# Filling a greasy groove between two strands

How does a small protein hold on to a surface that is greasy in the middle, charged at its rim, and lined with strand backbone still looking for hydrogen-bond partners? That is the problem posed by this site on an AAA family ATPase from Bacillota. A binder has to bury hydrophobic side chains, pair its own backbone with the target's, and avoid stranding polar groups where nothing answers them.

Target sequence: MEEEYFLSSSKKYHSKSHGEAFLTLIQGSFNKKGLYIIDEPKVGISPQRMLTLMFEIKKSILNGTQFIIATHSPILLGFPNVTIFNFDESGINTISYEETSAYEITKLFIENKETILNELFKEN

Starting binder, a minibinder of 87 residues: HRRRRRRRLRRLAARLQELLADIFDRRFDRRGDDDDAPNANLILLPIRFRDPEMRRAIFRALRAFARFLARTGAFPDDFVAVFFRRS

Predicted complex (target, then binder):
């Protein structure tokens, strides 16, 4: 199920991809103060693109913009002084970056790659 | 049964509204003056539910919150954009 809507007075998005519309949103051409609710921004595919997104988010916040972003990115979740609401079977809890599943699993994999891959691909 | 599921959805939505309201109240008190205080301008949601109806309920609550903010005139230019991705 896909739903996208945009409250704007003047701007067109390119229709080629969801990621291109999101990049237009975070660029300086959309510096209007407001609240942006974003579900899984596509720029999380590459680490470099995620760092660019973080820079653009910081610029927008300094101009009075607010963001609520659903994400599992272990880079975006590390944004300094961010509020993180974790949603799981126990409910909603405010957690730190280091308590996120994305951080824990990414750290575990980076530090133990061979062991994890051996277990993951092991014949039963 | 459906009654148990409906109660969970109501509790989730109410809890989310409570947390968002607390964040917004602090926004107008001291924005960015305390380095140890959470930043009210960026909220991240790692949503780990398996049930897609729980995720839809979360976003319904977020939309309701955004409409509430638009009605109260909290921003000089009310501008709300919501992007969903296919998952």
């Amino acid at each position: 199920m896909e739903e996208e809507y945009f409250l704007s007075s003047s701007k067109k998005y390119h229709s080629k991809s969801h990621g291109e519309a999101f990049l237009t949103l975070i660029q300086g051409s959309f510096n209007k103060k407001g609240l942006y609710i974003i579900d899984e921004p596509k720029v999380g595919i590459s680490p470099q693109r995620m760092l660019t997104l973080m820079f653009e988010i910081k610029k927008s916040i300094l101009n009075g913009t607010q963001f609520i972003i659903a994400t599992h990115s272990p880079i975006l979740l590390g944004f300094p002084n961010v509020t993180i609401f974790n949603f799981d079977e126990s409910g909603i809890n405010t957690i730190s970056y280091e308590e996120t599943s994305a951080y824990e699993i990414t750290k575990l994999f980076i530090e133990n790659k061979e062991t994890i891959l051996n277990e993951l691909f092991k014949e039963n | 049964h459906r009654r148990r599921r409906r109660r969970r959805l109501r509790r989730l939505a109410a809890r989310l509204q409570e947390l968002l309201a607390d964040i917004f109240d602090r926004r107008f008190d001291r924005r960015g003056d305390d380095d140890d205080a959470p930043n009210a301008n960026l909220i991240l949601l790692p949503i780990r539910f398996r049930d897609p109806e729980m995720r839809r309920a979360i976003f319904r609550a977020l939309r309701a919150f955004a409409r509430f903010l638009a009605r109260t005139g909290a921003f000089p230019d009310d501008f709300v954009a919501v992007f969903f991705r296919r998952s």

On the target, Ile68, Phe85, Phe87 and Ile92 supply much of the grease, while Asp39, Glu40 and Glu89 supply charge. The binder's first strand, roughly residues 42 to 47, runs between two target strands and pairs with both. Its helix 1 covers one side, and helix 3 and strand 2 reach toward target residues 35 to 39.

Every structure here is a computed model, and whether a substitution helps, hurts or hardly matters to binding was also judged by computation, not by experiment.

## 1. Phe59Met and Phe79Asp

What happens when Phe59 in helix 3 becomes methionine and Phe79 in strand 2 becomes aspartate? Together they are predicted to impair binding greatly, so the starting design stays the best design so far. Phe79 lies against target Phe6 and Leu7; Asp79 loses both, though its backbone now pairs with target Leu35. Met59 keeps target Asp39 but loses Ala70. A likely factor is the charge placed where an aromatic ring met greasy neighbors, but the two substitutions are not separated.

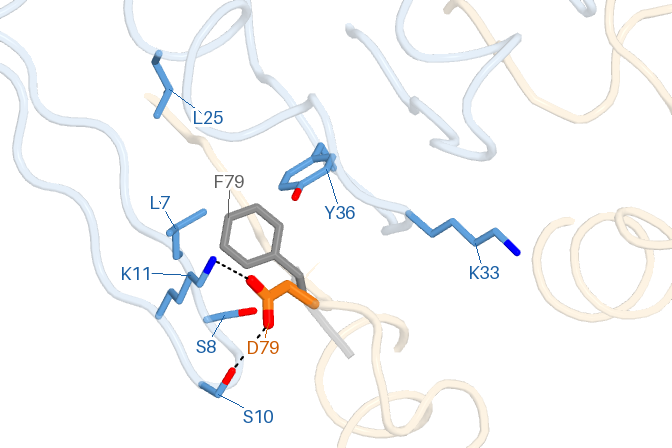
Close-up of Phe79Asp, with the old side chain gray, the new one orange and target residues, including Leu7, Lys11 and Leu25, blue. Only one of the repeated predictions is pictured each time, with dashes for its possible hydrogen bonds; the discussion ignores those that don't recur across predictions.

## 2. Ile43Val and Pro46Leu

Both of these substitutions fall in strand 1; does the pair help or hurt? It is predicted to improve binding, and both changes are carried forward. Val43 keeps its backbone pairing with target Phe67 and Ile69 and its contact with Phe85, losing only Ile68. Pro46 touches target Leu77, Ile84, Phe85 and Asn86, and pairs with Phe87. Leu46 shifts to His72 and Thr100 and pairs with both Phe85 and Phe87. Leucine has the backbone N-H that proline lacks, which may explain the extra bond; whether that bond drives the gain is open.

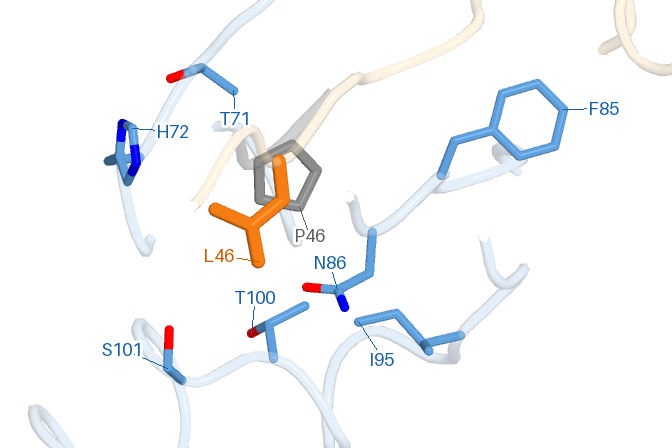
Close-up of Pro46Leu, with target residues including His72, Phe85, Asn86 and Thr100.

## 3. Leu19Arg and Phe83Pro

Can helix 1 take an arginine at position 19 while strand 2 takes a proline at 83? This round is predicted to impair binding, and neither substitution is kept. Arg19 holds on to Leu19's target neighbors, Phe85 and Ile92, and adds a hydrogen bond to Thr94. Phe83, by contrast, rests on target Phe6 and Ile37, and Pro83 has no steady contact. The lost aromatic surface at 83 may be the larger cost, though the pair was tested only together.

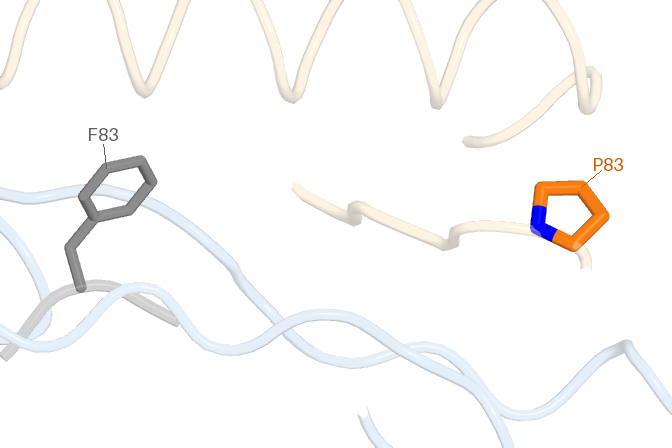
Close-up of Phe83Pro, with the old binder laid onto the new pose and no target residue close enough to be drawn.

## 4. Leu42Pro and Leu44Ala

How much does strand 1 depend on its leucines at 42 and 44? Replacing both is predicted to impair binding greatly, and the best design so far is unchanged. Leu42 sits among target Ile61, Phe67, Ile69, Phe79 and Val82. Leu44 covers Ile69, Leu76, Leu77 and Val82 while its backbone pairs with Thr83 and Phe85. The model does not place either replacement reliably, so their new contacts cannot be read. Losing greasy bulk at both positions at once is a plausible cause.

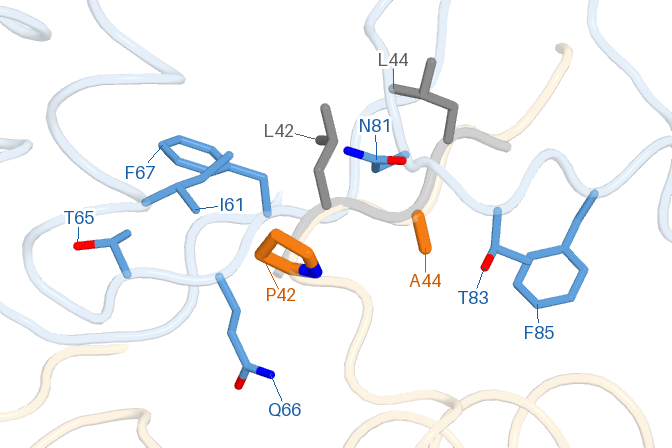
Close-up of Leu44Ala and Leu42Pro, with target residues including Ile61, Phe67, Thr83 and Phe85.

## 5. Leu16Ser and Phe83Arg

What if helix 1 gives up Leu16 for serine, and strand 2 swaps Phe83 for arginine? The pair is predicted to impair binding, and neither is kept. Leu16 presses on target Phe87; Ser16 only grazes Phe87 and Ile92. Arg83 comes near the acidic target residues Glu2, Glu3, Glu4 and Asp39, but touches them lightly and forms no salt bridge. Serine is probably too small and polar to replace leucine here, although Arg83 may share the blame.

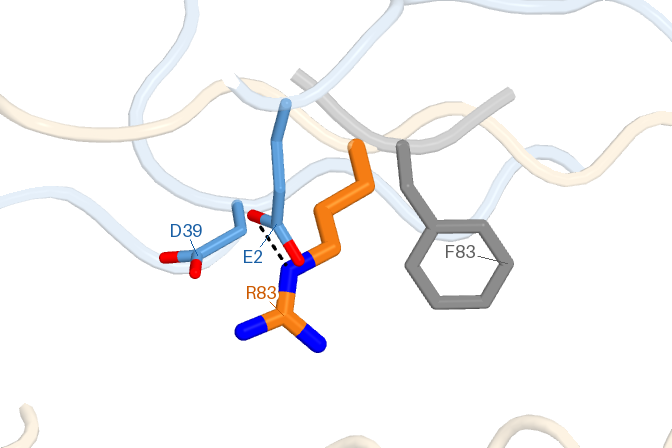
Close-up of Phe83Arg, with the old binder laid onto the new pose and target residues Glu2 and Asp39.

## 6. Asn41Val and Ala81Thr

Does it matter if Asn41, at the end of helix 2, becomes valine and Ala81 in strand 2 becomes threonine? Binding is predicted to stay about the same, so the best design so far stands. Val41 loses target Ile61 but keeps Gln66 and the backbone pairing with Phe67. Thr81 trades a contact with target Phe6 for light touches on Glu3, Tyr5 and Leu35. The surviving backbone bond may help explain the small effect.

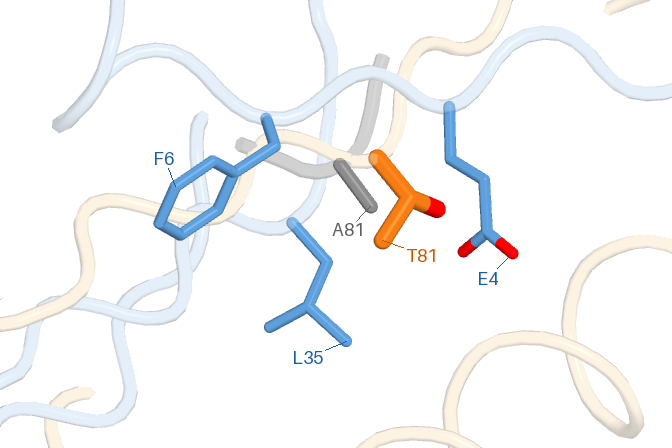
Close-up of Ala81Thr, with target residues Glu4, Phe6 and Leu35.

## 7. Asp35Asn and Phe59Tyr

Would a hydroxyl on the ring at position 59 in helix 3 be useful, with Asp35 in the loop before helix 2 changed to asparagine? The combination is predicted to impair binding, and it is dropped. Tyr59 does form a hydrogen bond with target Asp39, but it loses Ile37 and Ala70. Position 35 loses the hydrogen bond its backbone made to target Asn81. One new polar bond apparently does not repay these losses, and the round cannot say which matters more.

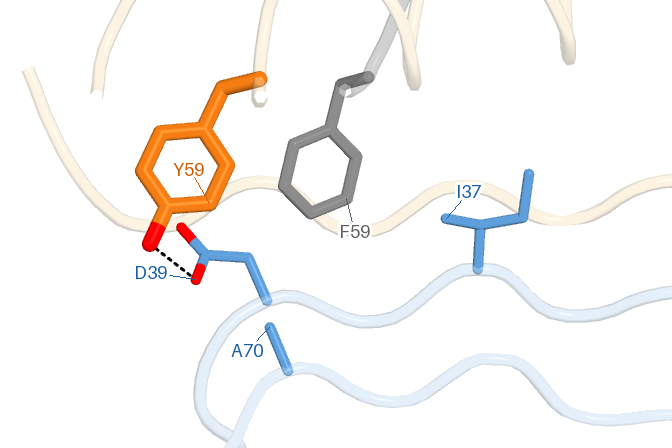
Close-up of Phe59Tyr, with target residues Ile37, Asp39 and Ala70.

## 8. Phe49Arg and Phe65Tyr

What do arginine at 49, in the loop after strand 1, and tyrosine at 65, in helix 3, do together? They are predicted to improve binding, and both are carried forward. Phe49 lies on target Phe87, Asp88 and Glu89, whereas Arg49 moves to His72. Phe65 has no steady target contact; Tyr65 reaches Leu35, Gln66 and Ile68 and hydrogen-bonds to Gln66. Tyrosine's pairing of a greasy ring with a polar hydroxyl suits such mixed neighbors, a likely but unisolated source of the gain.

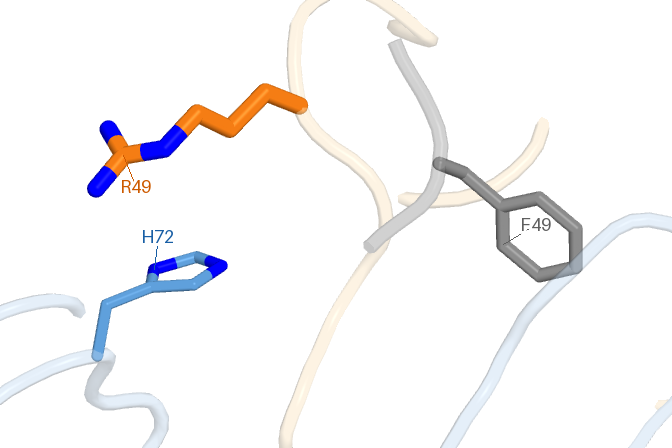
Close-up of Phe49Arg, with the old binder laid onto the new pose and target residue His72.

## 9. Arg48Ile and Phe84Ile

Can the loop do without Arg48, and strand 2 without Phe84, if both become isoleucine? Predicted binding is essentially unchanged, and neither substitution is adopted. Arg48 makes a salt bridge to target Glu89; Ile48 cannot, but its backbone still pairs with Phe87, and the binder's Arg49 picks up a salt bridge to Glu89. That replacement charge may soften the loss. Ile84 settles on target Phe22 and Ile38 and pairs with Ile37 and Asp39, where Phe84 only brushed Ser17 and Asp39.

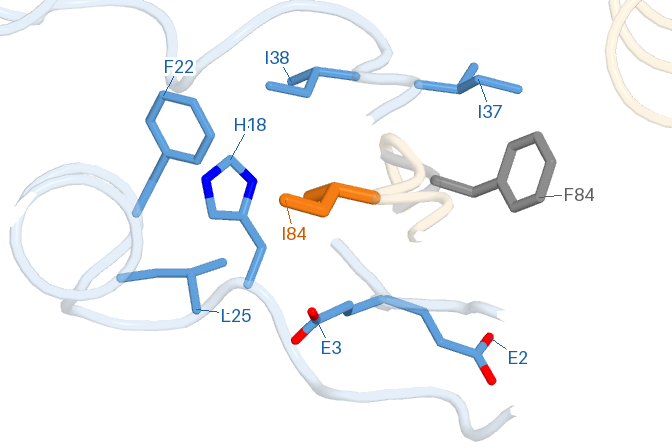
Close-up of Phe84Ile, with target residues including Phe22, Leu25, Ile37 and Ile38.

## 10. Leu44Ala and Phe84Ile

Is trimming Leu44 in strand 1 to alanine tolerable when Phe84 in strand 2 becomes isoleucine? The prediction is for no real change in binding, and the best design so far is retained. Ala44 gives up target Leu76, Leu77 and Val82, but keeps Ile84 and its backbone pairing with Thr83 and Phe85. Ile84 gains Ala21, Leu25 and Ile38, plus pairing with Ile37 and Asp39. These gains may offset the smaller side chain at 44.

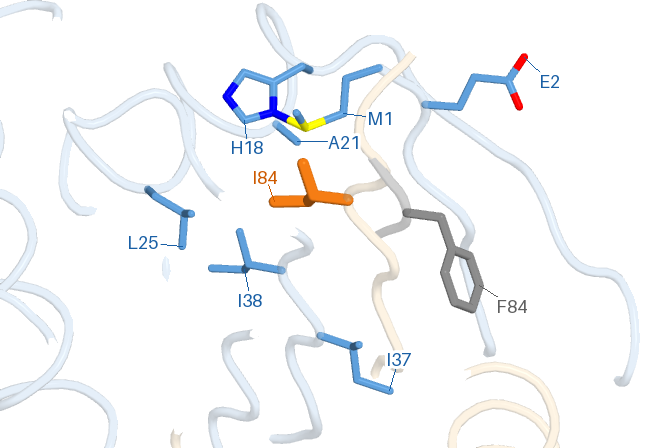
Close-up of Phe84Ile, with target residues including Ala21, Leu25, Ile37 and Ile38.

## 11. Leu42Pro and Ala81Val

Does proline at position 42 in strand 1 fare differently when its partner is Ala81Val in strand 2? Here binding is predicted to hold about level, and nothing is carried forward. Pro42 keeps target Ile61, Phe79 and Val82, loses Ile57, Phe67 and Ile69, and pairs with Thr83. Val81 touches Leu35 but loses Leu7 and a backbone bond. Proline is still greasy, which may preserve part of the contact; the contacts do not fully explain the level result.

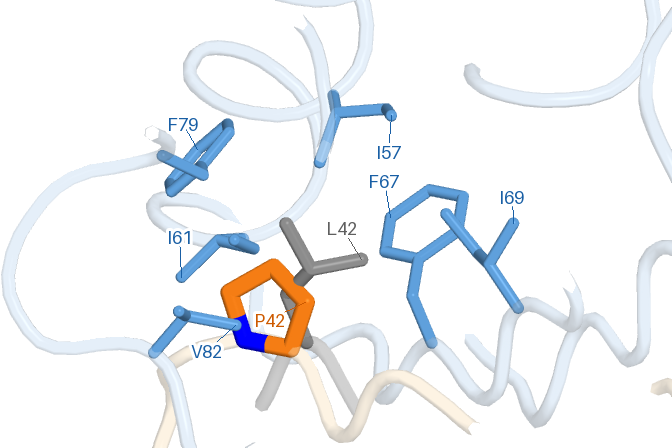
Close-up of Leu42Pro, with target residues including Ile57, Ile61, Phe67 and Val82.

## 12. Asn41Arg and Phe79Met

What if Asn41 at the end of helix 2 grows into arginine while strand 2 exchanges Phe79 for methionine? Binding is predicted to be about as before, so both are set aside. Arg41 keeps target Ile61 and the pairing with Phe67, adds Gly64 and Thr65, and its side chain hydrogen-bonds to the backbone of Gly64. Position 79 only skims the target both before and after, near Lys33, Gly34 and Leu35. With so little contact there, one uncharged greasy side chain may serve much like another.

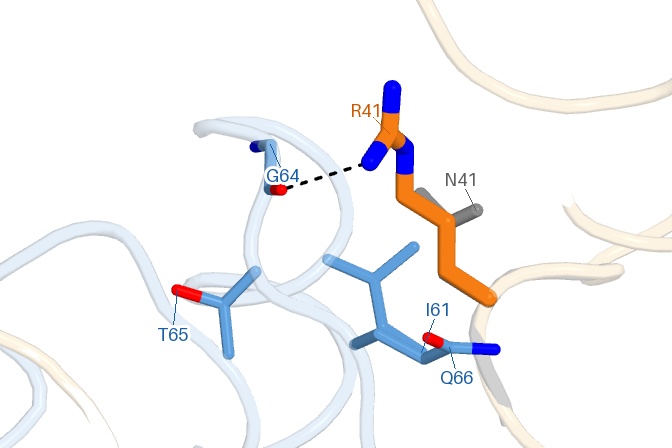
Close-up of Asn41Arg, with target residues Ile61, Gly64, Thr65 and Gln66.

## 13. Asp36Tyr and Ile58Leu

Is Asp36 in helix 2 needed, and can Ile58 in helix 3 become leucine? The two substitutions together are predicted to make little difference to binding, and they are not kept. Asp36 hydrogen-bonds to target Asn81, and Tyr36 finds no steady partner. Leu58 stays on target Phe87, as expected of a side chain of similar size and greasiness. Why losing the Asn81 bond costs so little is not clear from the contacts.

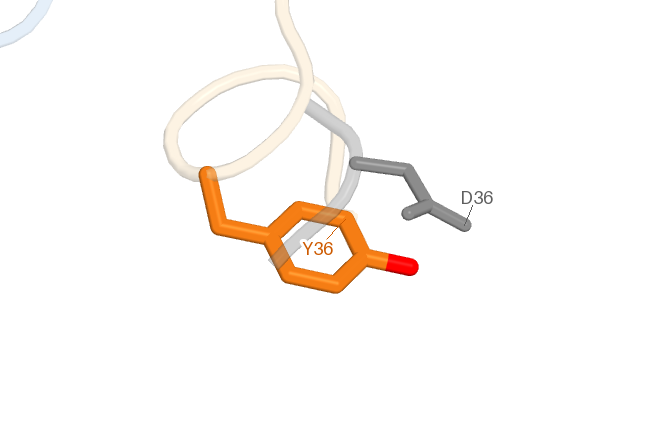
Close-up of Asp36Tyr, with the old binder laid onto the new pose and no target residue close enough to be drawn.

## 14. Leu16Gln and Phe83Tyr

How does helix 1 cope with glutamine at 16 while Phe83 in strand 2 becomes tyrosine? This pair is predicted to impair binding greatly, and it is rejected. Leu16 sits against target Phe85, Phe87 and Ile92; Gln16 keeps no steady contact with any of them. Tyr83 actually gains target Glu4 and Phe6. The contacts therefore point toward position 16, where a polar side chain probably suits the greasy surroundings poorly, but do not prove it.

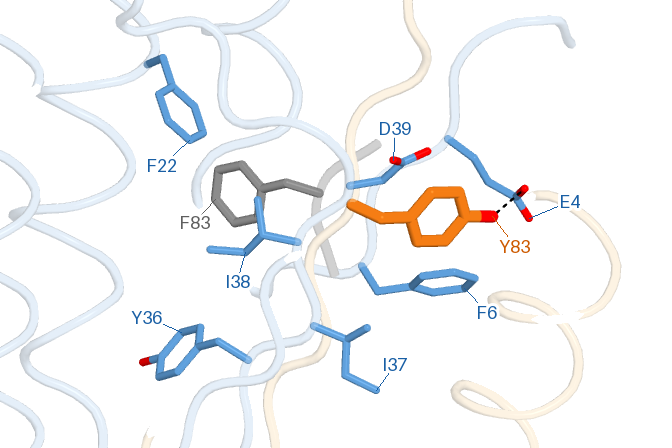
Close-up of Phe83Tyr, with target residues including Glu4, Phe6, Ile37 and Asp39.

## 15. Leu12Phe and Leu45Ile

If the side chains stay greasy, can their shapes change at 12 in helix 1 and 45 in strand 1? Even so, the pair is predicted to impair binding, and the leucines remain. Phe12 keeps target Gly91 but loses Phe87. Ile45 keeps Ile68, Ala70, Phe87 and its backbone pairing, but loses Ile69 and Phe85. Since polarity barely changes, fit is the likelier issue, at one position or both.

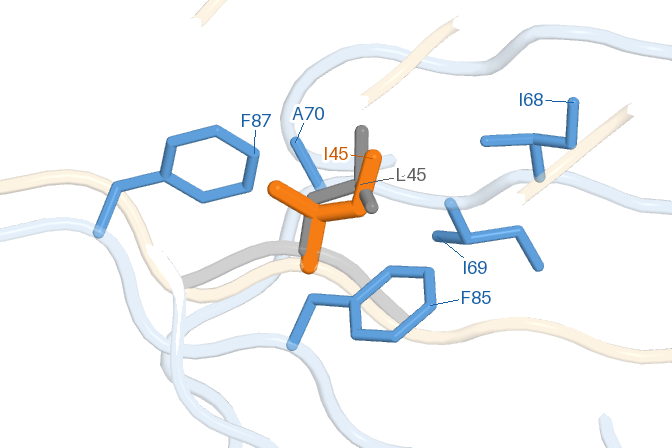
Close-up of Leu45Ile, with target residues Ile68, Ile69, Ala70, Phe85 and Phe87.

## 16. Asn39Gln and Ala81Leu

Can Asn39 in helix 2 lengthen to glutamine while Ala81 in strand 2 grows to leucine? Binding is predicted to remain about the same, and the best design so far is untouched. Asn39 hydrogen-bonds to target Lys58 and to the backbone of Pro80. Gln39 loses both, but touches Ile61 and Asn81 and pairs with Asn81 through its backbone. Leu81 loses Leu7 yet keeps its backbone bond to Leu35. The new bond at 39 may partly balance the old ones.

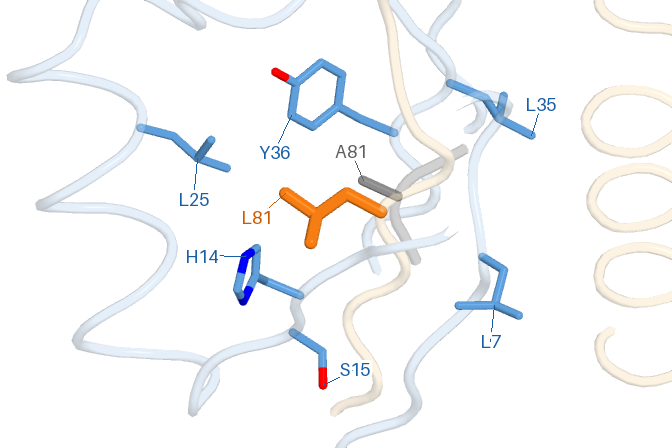
Close-up of Ala81Leu, with target residues including Leu7, Leu25, Leu35 and Tyr36.

## 17. Asn39Ser and Leu46Pro

What follows from returning proline to position 46 in strand 1, with Asn39 in helix 2 now serine? No clear change in binding is predicted, and neither is adopted. Pro46 loses target His72, Asn86 and Thr100 and both backbone bonds, keeping company only with Ile84. Ser39 loses Lys58 and Pro80 but pairs with Asn81. The contacts alone would suggest a cost, so they do not explain this result. It also weakens any claim that Leu46 produced the gain in round 2.

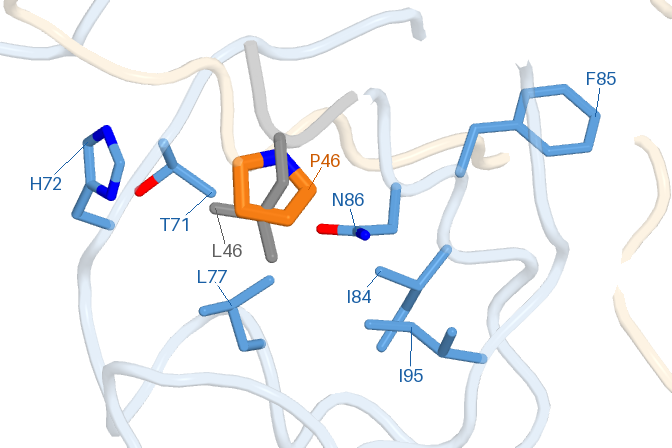
Close-up of Leu46Pro, with target residues including His72, Leu77, Ile84 and Asn86.

## 18. Ile58Leu and Arg85Leu

Does the binder need the positive charge of Arg85, near its C-terminus, if Ile58 in helix 3 also becomes leucine? Predicted binding barely moves, and the best design so far stays in place. Arg85 touches target Asp39 without a salt bridge, and Leu85 lies on Glu4 instead. Leu58 again stays on Phe87. With no salt bridge to lose, removing the charge may cost little.

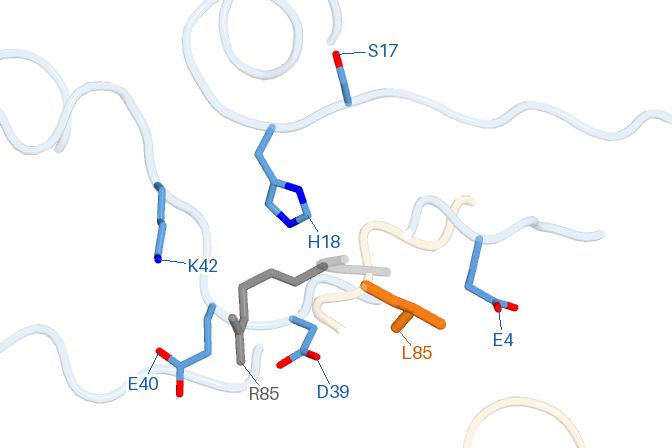
Close-up of Arg85Leu, with target residues including Glu4, Asp39, Glu40 and Lys42.

## 19. Val80Ala and Arg86Tyr

Can Val80 in strand 2 shrink to alanine while Arg86, next to the C-terminus, becomes tyrosine? The pair is predicted to leave binding about level, and it is not carried forward. Val80 only brushes target Leu35, and Ala80 forms a backbone bond with it. Arg86 has no steady contact, while Tyr86 reaches Lys42. Both positions had little to lose, which fits the small effect.

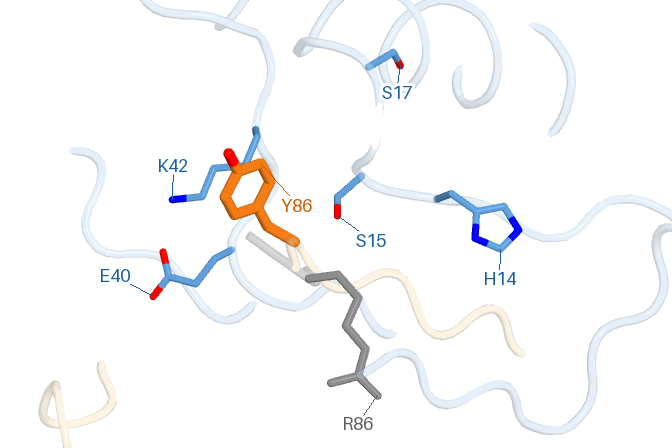
Close-up of Arg86Tyr, with target residues including His14, Ser17, Glu40 and Lys42.

## The design that stands

The overall best is the design from round 8, which carries Ile43Val, Pro46Leu, Phe49Arg and Phe65Tyr. It is predicted to bind better than the starting design, and its modelled interface is confident.

Final binder: HRRRRRRRLRRLAARLQELLADIFDRRFDRRGDDDDAPNANLVLLLIRRRDPEMRRAIFRALRAYARFLARTGAFPDDFVAVFFRRS

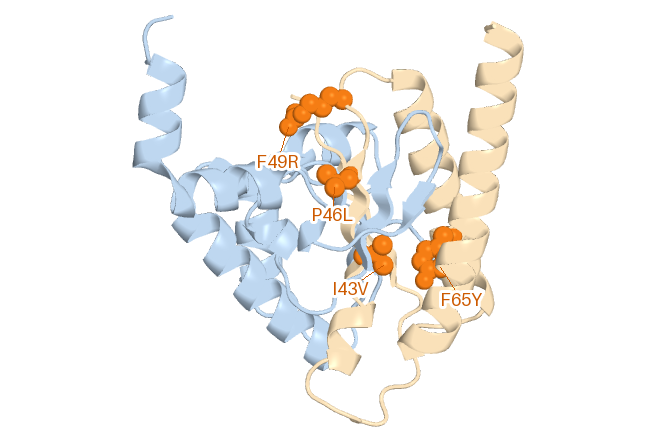
The whole final complex, with the target pale blue, the binder pale orange and the side chains that differ from the start shown as orange spheres.

## What this target wants from a binder

The predictions favor a strand that pairs with both target neighbors, around Phe67 to Thr71 and Thr83 to Phe87, and carries greasy side chains. Losing Leu42 and Leu44 together looks very costly, yet each replacement is tolerated in a later round with a different partner. Leucine seems preferable to isoleucine at 45, though Leu12Phe shared that test.

From helix 1, the predictions favor leucine at 16, facing target Phe85, Phe87 and Ile92. Both polar replacements do badly, each alongside a change at 83. Phenylalanine is favored at 83 and 59, since every replacement tried there falls in a losing round, but always with a partner. Tyr65, greasy with one polar group, suits target Leu35, Ile68 and Gln66; it and Arg49 arrived together, so their shares are unknown.

Positions 39, 41, 58, 81 and 84 appear forgiving of the changes tried, as do 36, 48, 80, 85 and 86 on thinner evidence. At 79, methionine is tolerated, while aspartate appears only in a badly losing pair.

What to avoid, on these predictions, is a polar side chain at 16, a charge at 79, and the loss of several greasy strand contacts at once. A new hydrogen bond is also no guarantee of a gain: Tyr59 makes one with target Asp39, and its round still loses.